# Side-chain replacements in a minibinder for a halobacterial transcription factor

The target is a transcription factor from Halobacteria, or possibly one domain of it: MSELTIQNVVGGGTIGTEIDLYSIAKTEFESFRTQYEPESFPGVVFRHNNLEPTVILHRSGKFNIAGGKSISNTRELFNKFCSSLTTETGLEIHPELEIRYFVTTGDLGRQIDLSAAALAFGIDETEYEPEQFPGLFYRPDDRDWFSILFATGSIIIDGTPDIDLLENAYQNIDEKLSTTGV

The starting minibinder, 72 residues long: MARRWYRALEPIFLSMVVSFSEDDEEDRELVDEVRQFLKDIYSSDPKIRKKALKKVEKLFKKVVKQLRKKNQ

This is the structural model for those sequences.
């Protein structure tokens, strides 16, 4: 039973060529709106009229893409972005996209004693200072993911594009809480 | 010590609001709220940091809710 929701898919890569951001920003794309404010931010932001992921393109040809809920809609948006670049600016590109990590959320379905959870998980792998932050950070040293637990039972897990690893992390956290009576 | 865990919050919030539009009033207000939150958690005044961090769960849920509206 999947208890996690992917709230954000983060990716990046390159279009394989350096670009003139001023020229790109002056182009009126049919399906994208662009925002370029170089005094504030060195990249051009591409927002699609209808699809949710956003691309941030840099002069080097490197880009970030975020805001999607799945790998497939992230790839779909990226394909449309590449097509728009080639057909509407004439750039020859050699695009590469890497899905880097997900931000996921879950609900453990109960209130959690975070002090007790920190002891149960181990002080070496947790950070819990309630006078500073109301959540518990849980960062196992040998994992690519990390998590934030709240007393309400809300949980954030991110740091890897491996959804099975994130779901296993959720199950392990839930089991630890259940077996220790937290 | 406490300042190290703040670093995880910044990329989480920034990556989630990247798709928010300046043309949408609700988006602008929430991006401004996120920007103020991020400024406050790096404040040299511990009272300002603590006040901001107490609201993190609520702010995160607001951002998630708004992001889901865009994906419908």
């Amino acid at each position: 039973m999947s208890e996690l929701t992917i709230q954000n898919v983060v990716g990046g890569g390159t279009i394989g060529t350096e670009i003139d951001l001023y020229s790109i920003a002056k182009t009126e794309f049919e399906s994208f709106r662009t925002q370029y404010e170089p005094e504030s931010f060195p990249g051009v932001v591409f927002r699609h009229n209808n699809l949710e992921p956003t691309v941030i393109l840099h002069r080097s040809g490197k880009f970030n893409i975020a805001g999607g809920k799945s790998i497939s809609n992230t790839r779909e948006l990226f394909n449309k972005f590449c097509s728009s670049l080639t057909t509407e600016t004439g750039l020859e590109i050699h695009p590469e996209l890497e899905i880097r990590y997900f931000v996921t959320t879950g609900d453990l379905g109960r209130q959690i004693d975070l002090s007790a959870a920190a002891l149960a998980f181990g002080i070496d792998e947790t950070e819990y200072e309630p006078e500073q932050f109301p959540g518990l950070f849980y960062r196992p040293d040998d994992r690519d993911w990390f998590s934030i637990l709240f007393a309400t039972g809300s949980i954030i897990i991110d740091g890897t594009p491996d959804i099975d690893l994130l779901e296993n992390a959720y199950q392990n956290i839930d089991e630890k809480l259940s077996t220790t009576g937290v | 010590m406490a300042r190290r865990w703040y670093r995880a919050l910044e990329p989480i919030f920034l990556s989630m609001v990247v798709s928010f539009s300046e043309d949408d009033e609700e988006d602008r207000e929430l991006v401004d709220e996120v920007r103020q939150f991020l400024k406050d958690i790096y404040s040299s005044d511990p009272k300002i940091r603590k006040k901001a961090l107490k609201k993190v769960e609520k702010l995160f849920k607001k951002v998630v809710k708004q992001l889901r509206k865009k994906n419908q």

None of these binders has been made or assayed, so every structure and outcome is a computed prediction.

1. Binder R68, in helix 3, only grazes target T5 and Q7. What does reversing its charge with R68E do? The replacement is predicted to stabilize the complex. E68 rests against target K69 and forms a salt bridge with it, so charge pairing probably explains the gain. Nearby, binder L67 meets target G67, and binder K70 gains a salt bridge to target E52. This variant becomes the reference, the running best on which a trial is built and judged.

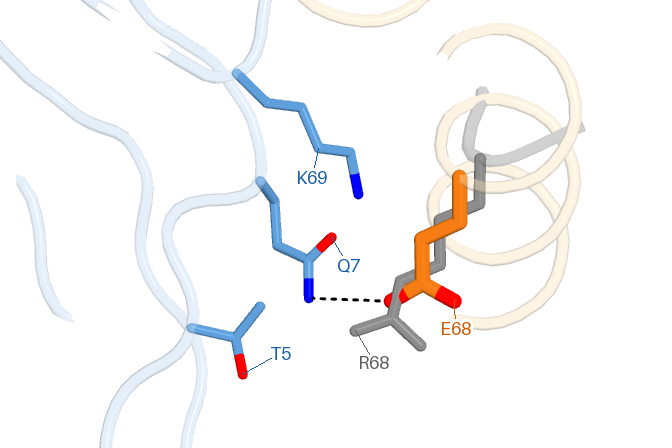
R68E beside target T5, Q7 and K69, with the old side chain in gray, the new one in orange and target residues in blue. Throughout, dashed lines are the polar contacts of just the one model drawn; the description keeps to bonds found in a majority of the models.

2. Binder P11, in helix 1, brushes target Y101, while binder K70, in helix 3, pairs with target E52. How do P11Y and K70N fare together? They rank far worse and are dropped. Y11 still only brushes Y101, N70 has no lasting target contact, and the salt bridge from binder E68 to target K69 also disappears. Lost charge pairing is a plausible cause, though the two replacements cannot be judged separately.

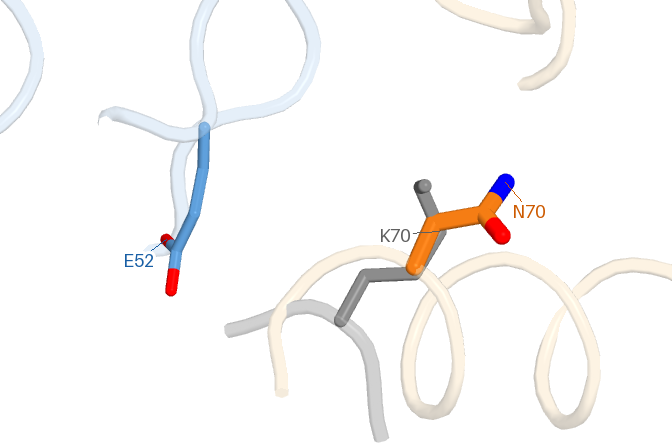
K70N shown with target E52.

3. Binder M1, at the start of the chain, makes faint contact with target E127 and E129. Does M1Q matter? It is predicted to destabilize the complex greatly, so M1 stays. The variant cannot be placed reliably on the target, a result that methionine's marginal contacts do not explain.

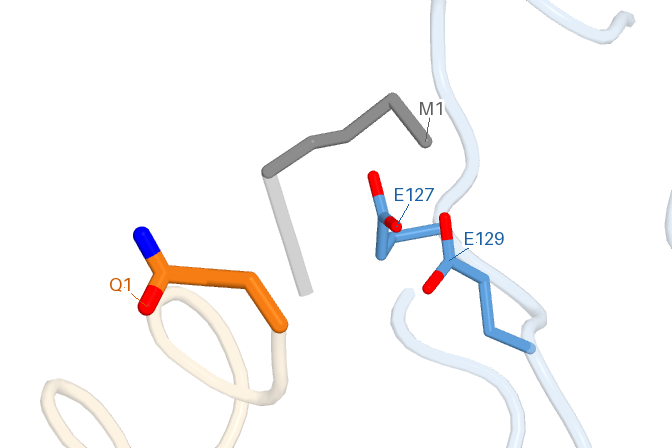
M1Q near target E127 and E129, with the variant overlaid on the earlier design's pose.

4. Binder S19, in the loop after helix 1, lies just within reach of target R47, E52, T54 and G67. What follows from S19D? The design ranks far worse, and serine is retained. No dependable binding arrangement emerges. Although aspartate could in principle pair with R47, repulsion from E52 may dominate here.

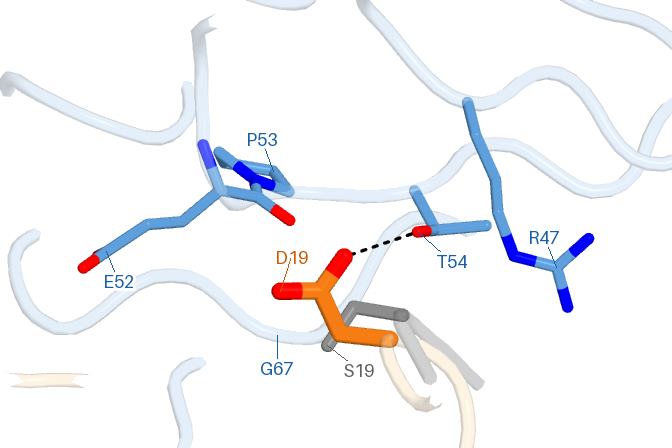
S19D among target R47, E52, P53, T54 and G67.

5. In helix 1, binder L9 lies against target F133. How does L9F, which offers that ring an aromatic partner, compare? It ranks far worse than the reference and is discarded. Its position on the target is uncertain, but the larger, rigid ring may not fit the space that leucine fills.

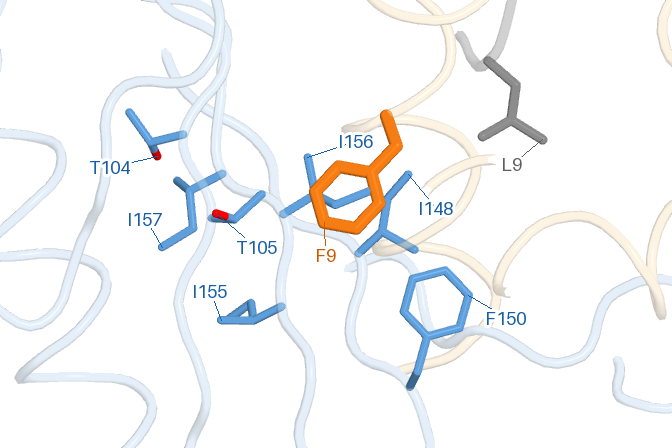
L9F overlaid on the earlier design's pose, with target T104, T105, I148, F150, I155, I156 and I157.

6. Binder W5, in helix 1, presses against target E127, F137 and R139, and binder K50, in helix 3, has a salt bridge to target E131. What is the effect of W5N with K50R? The pair is predicted to stabilize the complex, and both enter the reference. N5 hydrogen-bonds to E127 and R139 while still touching F137. R50 contacts E131 without the salt bridge, and binder Y6 and I12 gain contact with target F133 and V103, respectively. A small polar residue may suit the charged surroundings of position 5, but neither replacement can be credited alone.

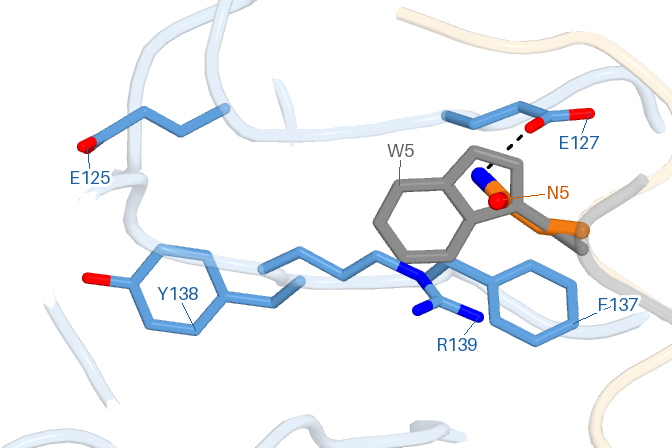
W5N with target E125, E127, F137, Y138 and R139.

7. Binder S21, in the loop after helix 1, scarcely reaches target R47. What happens with S21D? This design ranks better and becomes the reference. D21 forms a salt bridge with target R33 and leans on R47, although binder V18 loses contact with target T54. The neighboring arginines probably make this a favorable place for a negative charge.

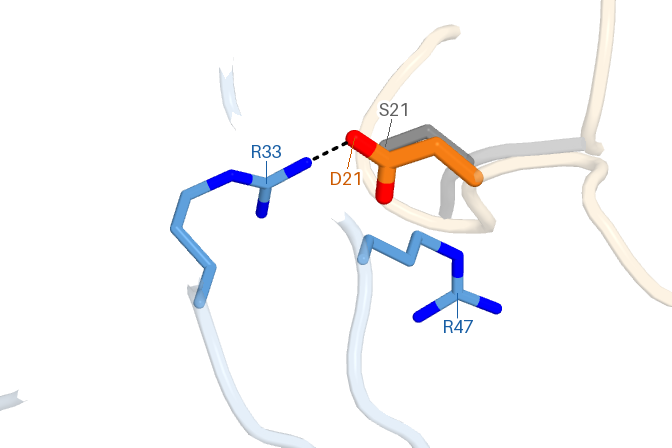
S21D next to target R33 and R47.

8. Binder S15, in helix 1, hydrogen-bonds to target N8 through both backbone and side chain. Binder N71, in helix 3, touches target E52 and K69 and hydrogen-bonds to the backbone of target G67. Where do S15T and N71S leave the design? A large destabilization is predicted, and neither is kept. T15 preserves the bonds to N8 and adds contact with target V10, but S71 loses the G67 bond and only skims its other partners. The hydrogen bond from binder S19 to target E52 also goes. Either replacement could be responsible.

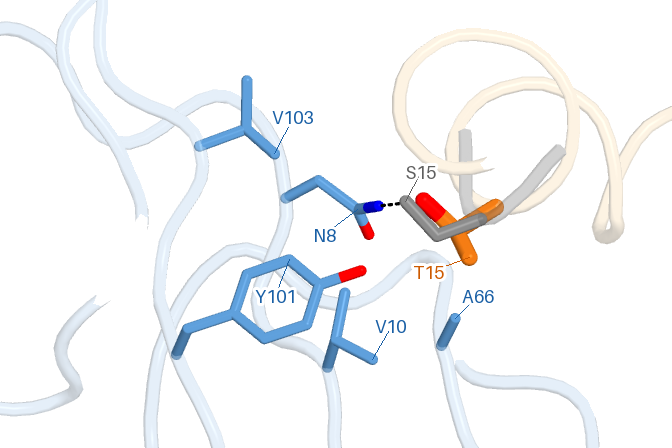
S15T surrounded by target N8, V10, A66, Y101 and V103.

9. Binder I12, in helix 1, sits against target D158, and binder K70 still pairs with target E52. What comes of combining I12Y and K70N? The combination ranks far worse, leaving the reference unchanged. There is no trustworthy model of this complex. Tyrosine may crowd the interface, and asparagine cannot keep the salt bridge. K70N also appears in trial 2, but neither trial isolates it.

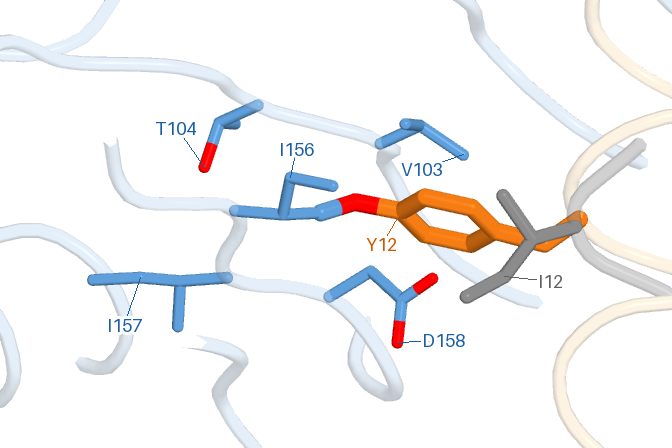
I12Y near target V103, T104, I156, I157 and D158.

10. Binder S15 retains its hydrogen bonds to target N8 in the reference. What does S15T do on its own? It is predicted to destabilize the complex severely and is rejected. The N8 bonds survive and T15 reaches target V10, yet binder S19 loses its hydrogen bond to target E52, and binder F60 parts from target V103. The added methyl group may shift how the binder sits. This replacement could account for trial 8, which leaves the effect of N71S unknown.

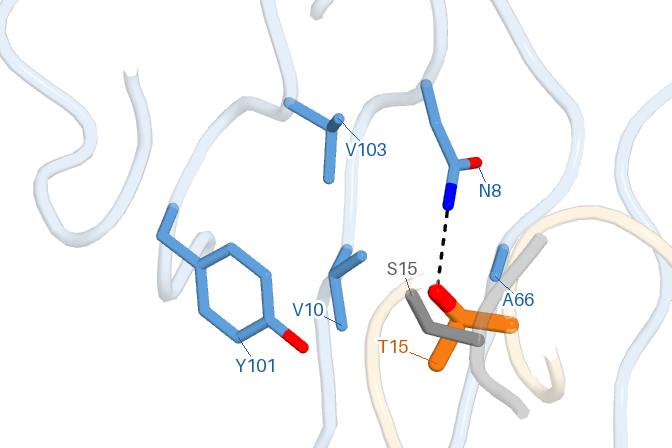
S15T alone, with target N8, V10, A66, Y101 and V103.

11. Binder E22, in the loop after helix 1, lies close to the like charge of target E37. How does E22P rank? Worse than the reference, so E22 remains. P22 settles against target R47, but binder K70 loses its salt bridge to target E52, and binder E68 fits less closely against target K69. Proline's restriction of the backbone may cost more than removing the repulsion gains.

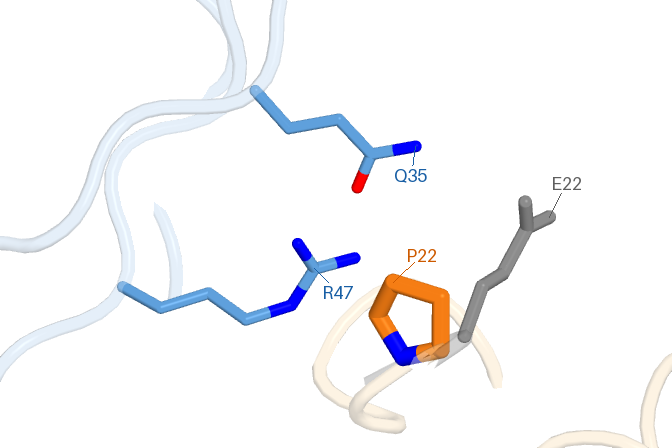
E22P beside target Q35 and R47.

12. Binder R7, in helix 1, has no consistent target partner, while binder L53, in helix 3, rests on target F133. What do R7E and L53A do together? They are predicted to destabilize the complex and are set aside. E7 likewise finds no partner, and A53 still touches F133. Binder M1 and R4 gain contacts, but binder K70 loses its salt bridge. Alanine probably covers the ring less well, although the charge reversal may contribute too.

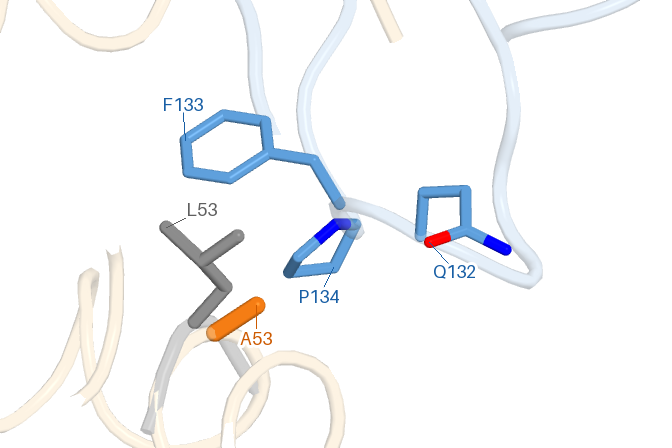
L53A with target Q132, F133 and P134.

13. Binder loop residue D21 pairs with target R33 and touches target R47. What is the result of D21F? The ranking is far worse, and aspartate stays. The variant has no well-defined placement on the target. Phenylalanine is bulky and cannot form the salt bridge, which fits the inference from trial 7 that these arginines favor an acidic partner.

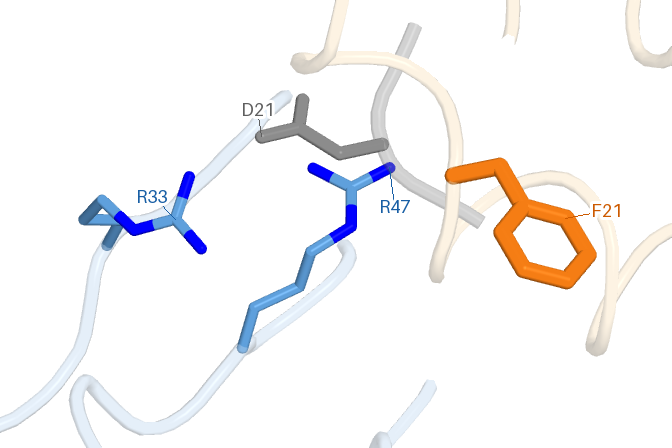
D21F alongside target R33 and R47.

14. In the same loop, binder D23 has only glancing contact with target R33. Does lengthening it through D23E change anything? Predicted stability is essentially unchanged, and the reference keeps D23. E23 makes no persistent target contact, suggesting that neither acid contributes much to the interface from here.

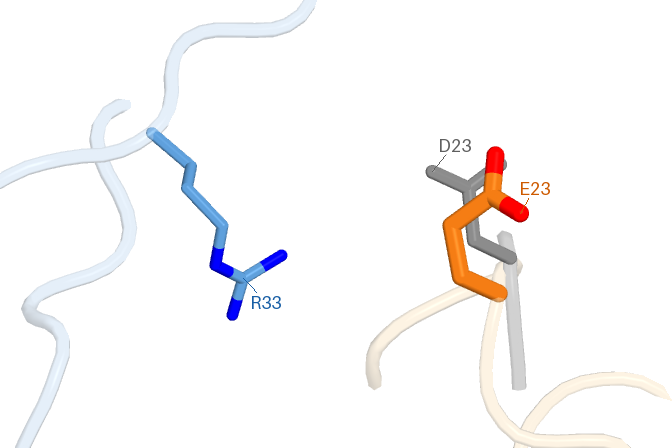
D23E shown with target R33.

15. Binder M1, at the chain's tip, now just brushes target E127. How does M1L fare? It ranks about level with the reference and is not adopted. L1 lies more closely against E127, apparently to little benefit. Leucine may be tolerated better than glutamine because it stays hydrophobic, though the contacts do not establish this.

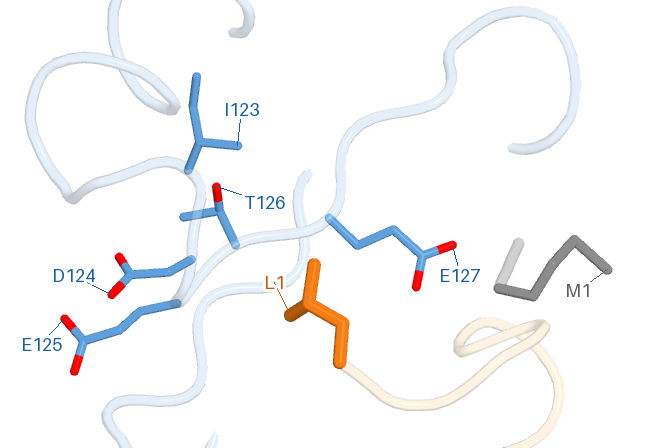
M1L near target I123, D124, E125, T126 and E127, with the old binder overlaid on the new pose.

16. Binder I12, in helix 1, contacts target D158, and binder loop residue S19 hydrogen-bonds to target E52. What happens when I12V accompanies S19D? Together they are predicted to destabilize the complex sharply, and both are dropped. No reliable bound structure is obtained. Aspartate replaces a hydrogen-bond donor with a charge likely to repel E52, in keeping with trial 4. The effect of the smaller valine remains unresolved.

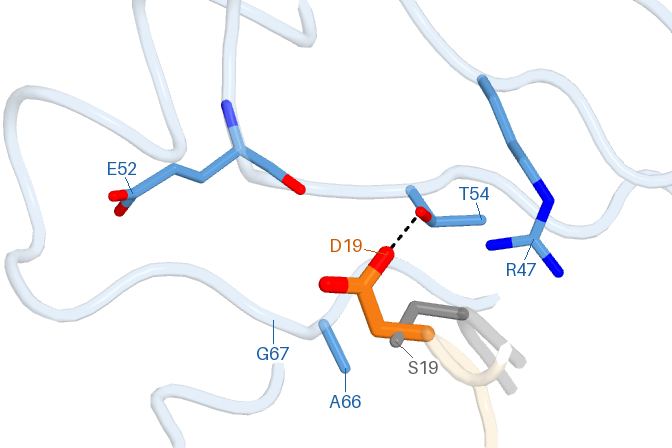
S19D with target R47, E52, T54, A66 and G67.

The best design overall comes from trial 7. It carries W5N, S21D, K50R and R68E and ranks far better than the start: MARRNYRALEPIFLSMVVSFDEDDEEDRELVDEVRQFLKDIYSSDPKIRRKALKKVEKLFKKVVKQLEKKNQ

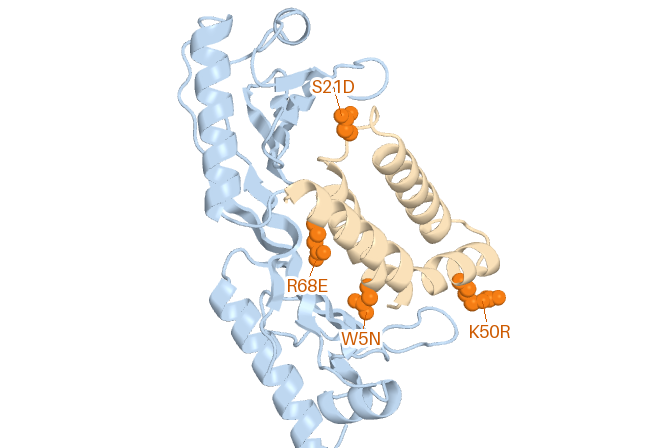
The whole final complex, with the target in pale blue, the binder in pale orange and side chains that differ from the start as orange spheres.

The predictions favor a binder with a closely fitted hydrophobic face. In the final model, binder A8 meets target F146, while binder L9, L53 and V56 gather around target F133. Binder V18 covers target I56 and A66, and binder F60 lies on target V103, T105 and I156. Leucine is preferred to phenylalanine at binder position 9; the roles of the others are inferred mainly from their contacts.

Around this face, the predictions favor matched polar groups. Acids at binder positions 21 and 68, facing target R33 and K69, have the clearest support. Serine suits binder positions 15 and 19, where it hydrogen-bonds to target N8 and E52. Binder N5 and R50 are supported as a pair. The salt bridge from binder K70 to target E52 looks worth keeping, though no trial isolates it.

The changes to avoid in the binder, as modelled, are threonine at 15, aspartate at 19, phenylalanine at 9 or 21, proline at 22 and, for unclear reasons, glutamine at 1. As S15T and E22P illustrate, a replacement can gain a local contact and still rank worse, so it needs to be judged across the whole interface.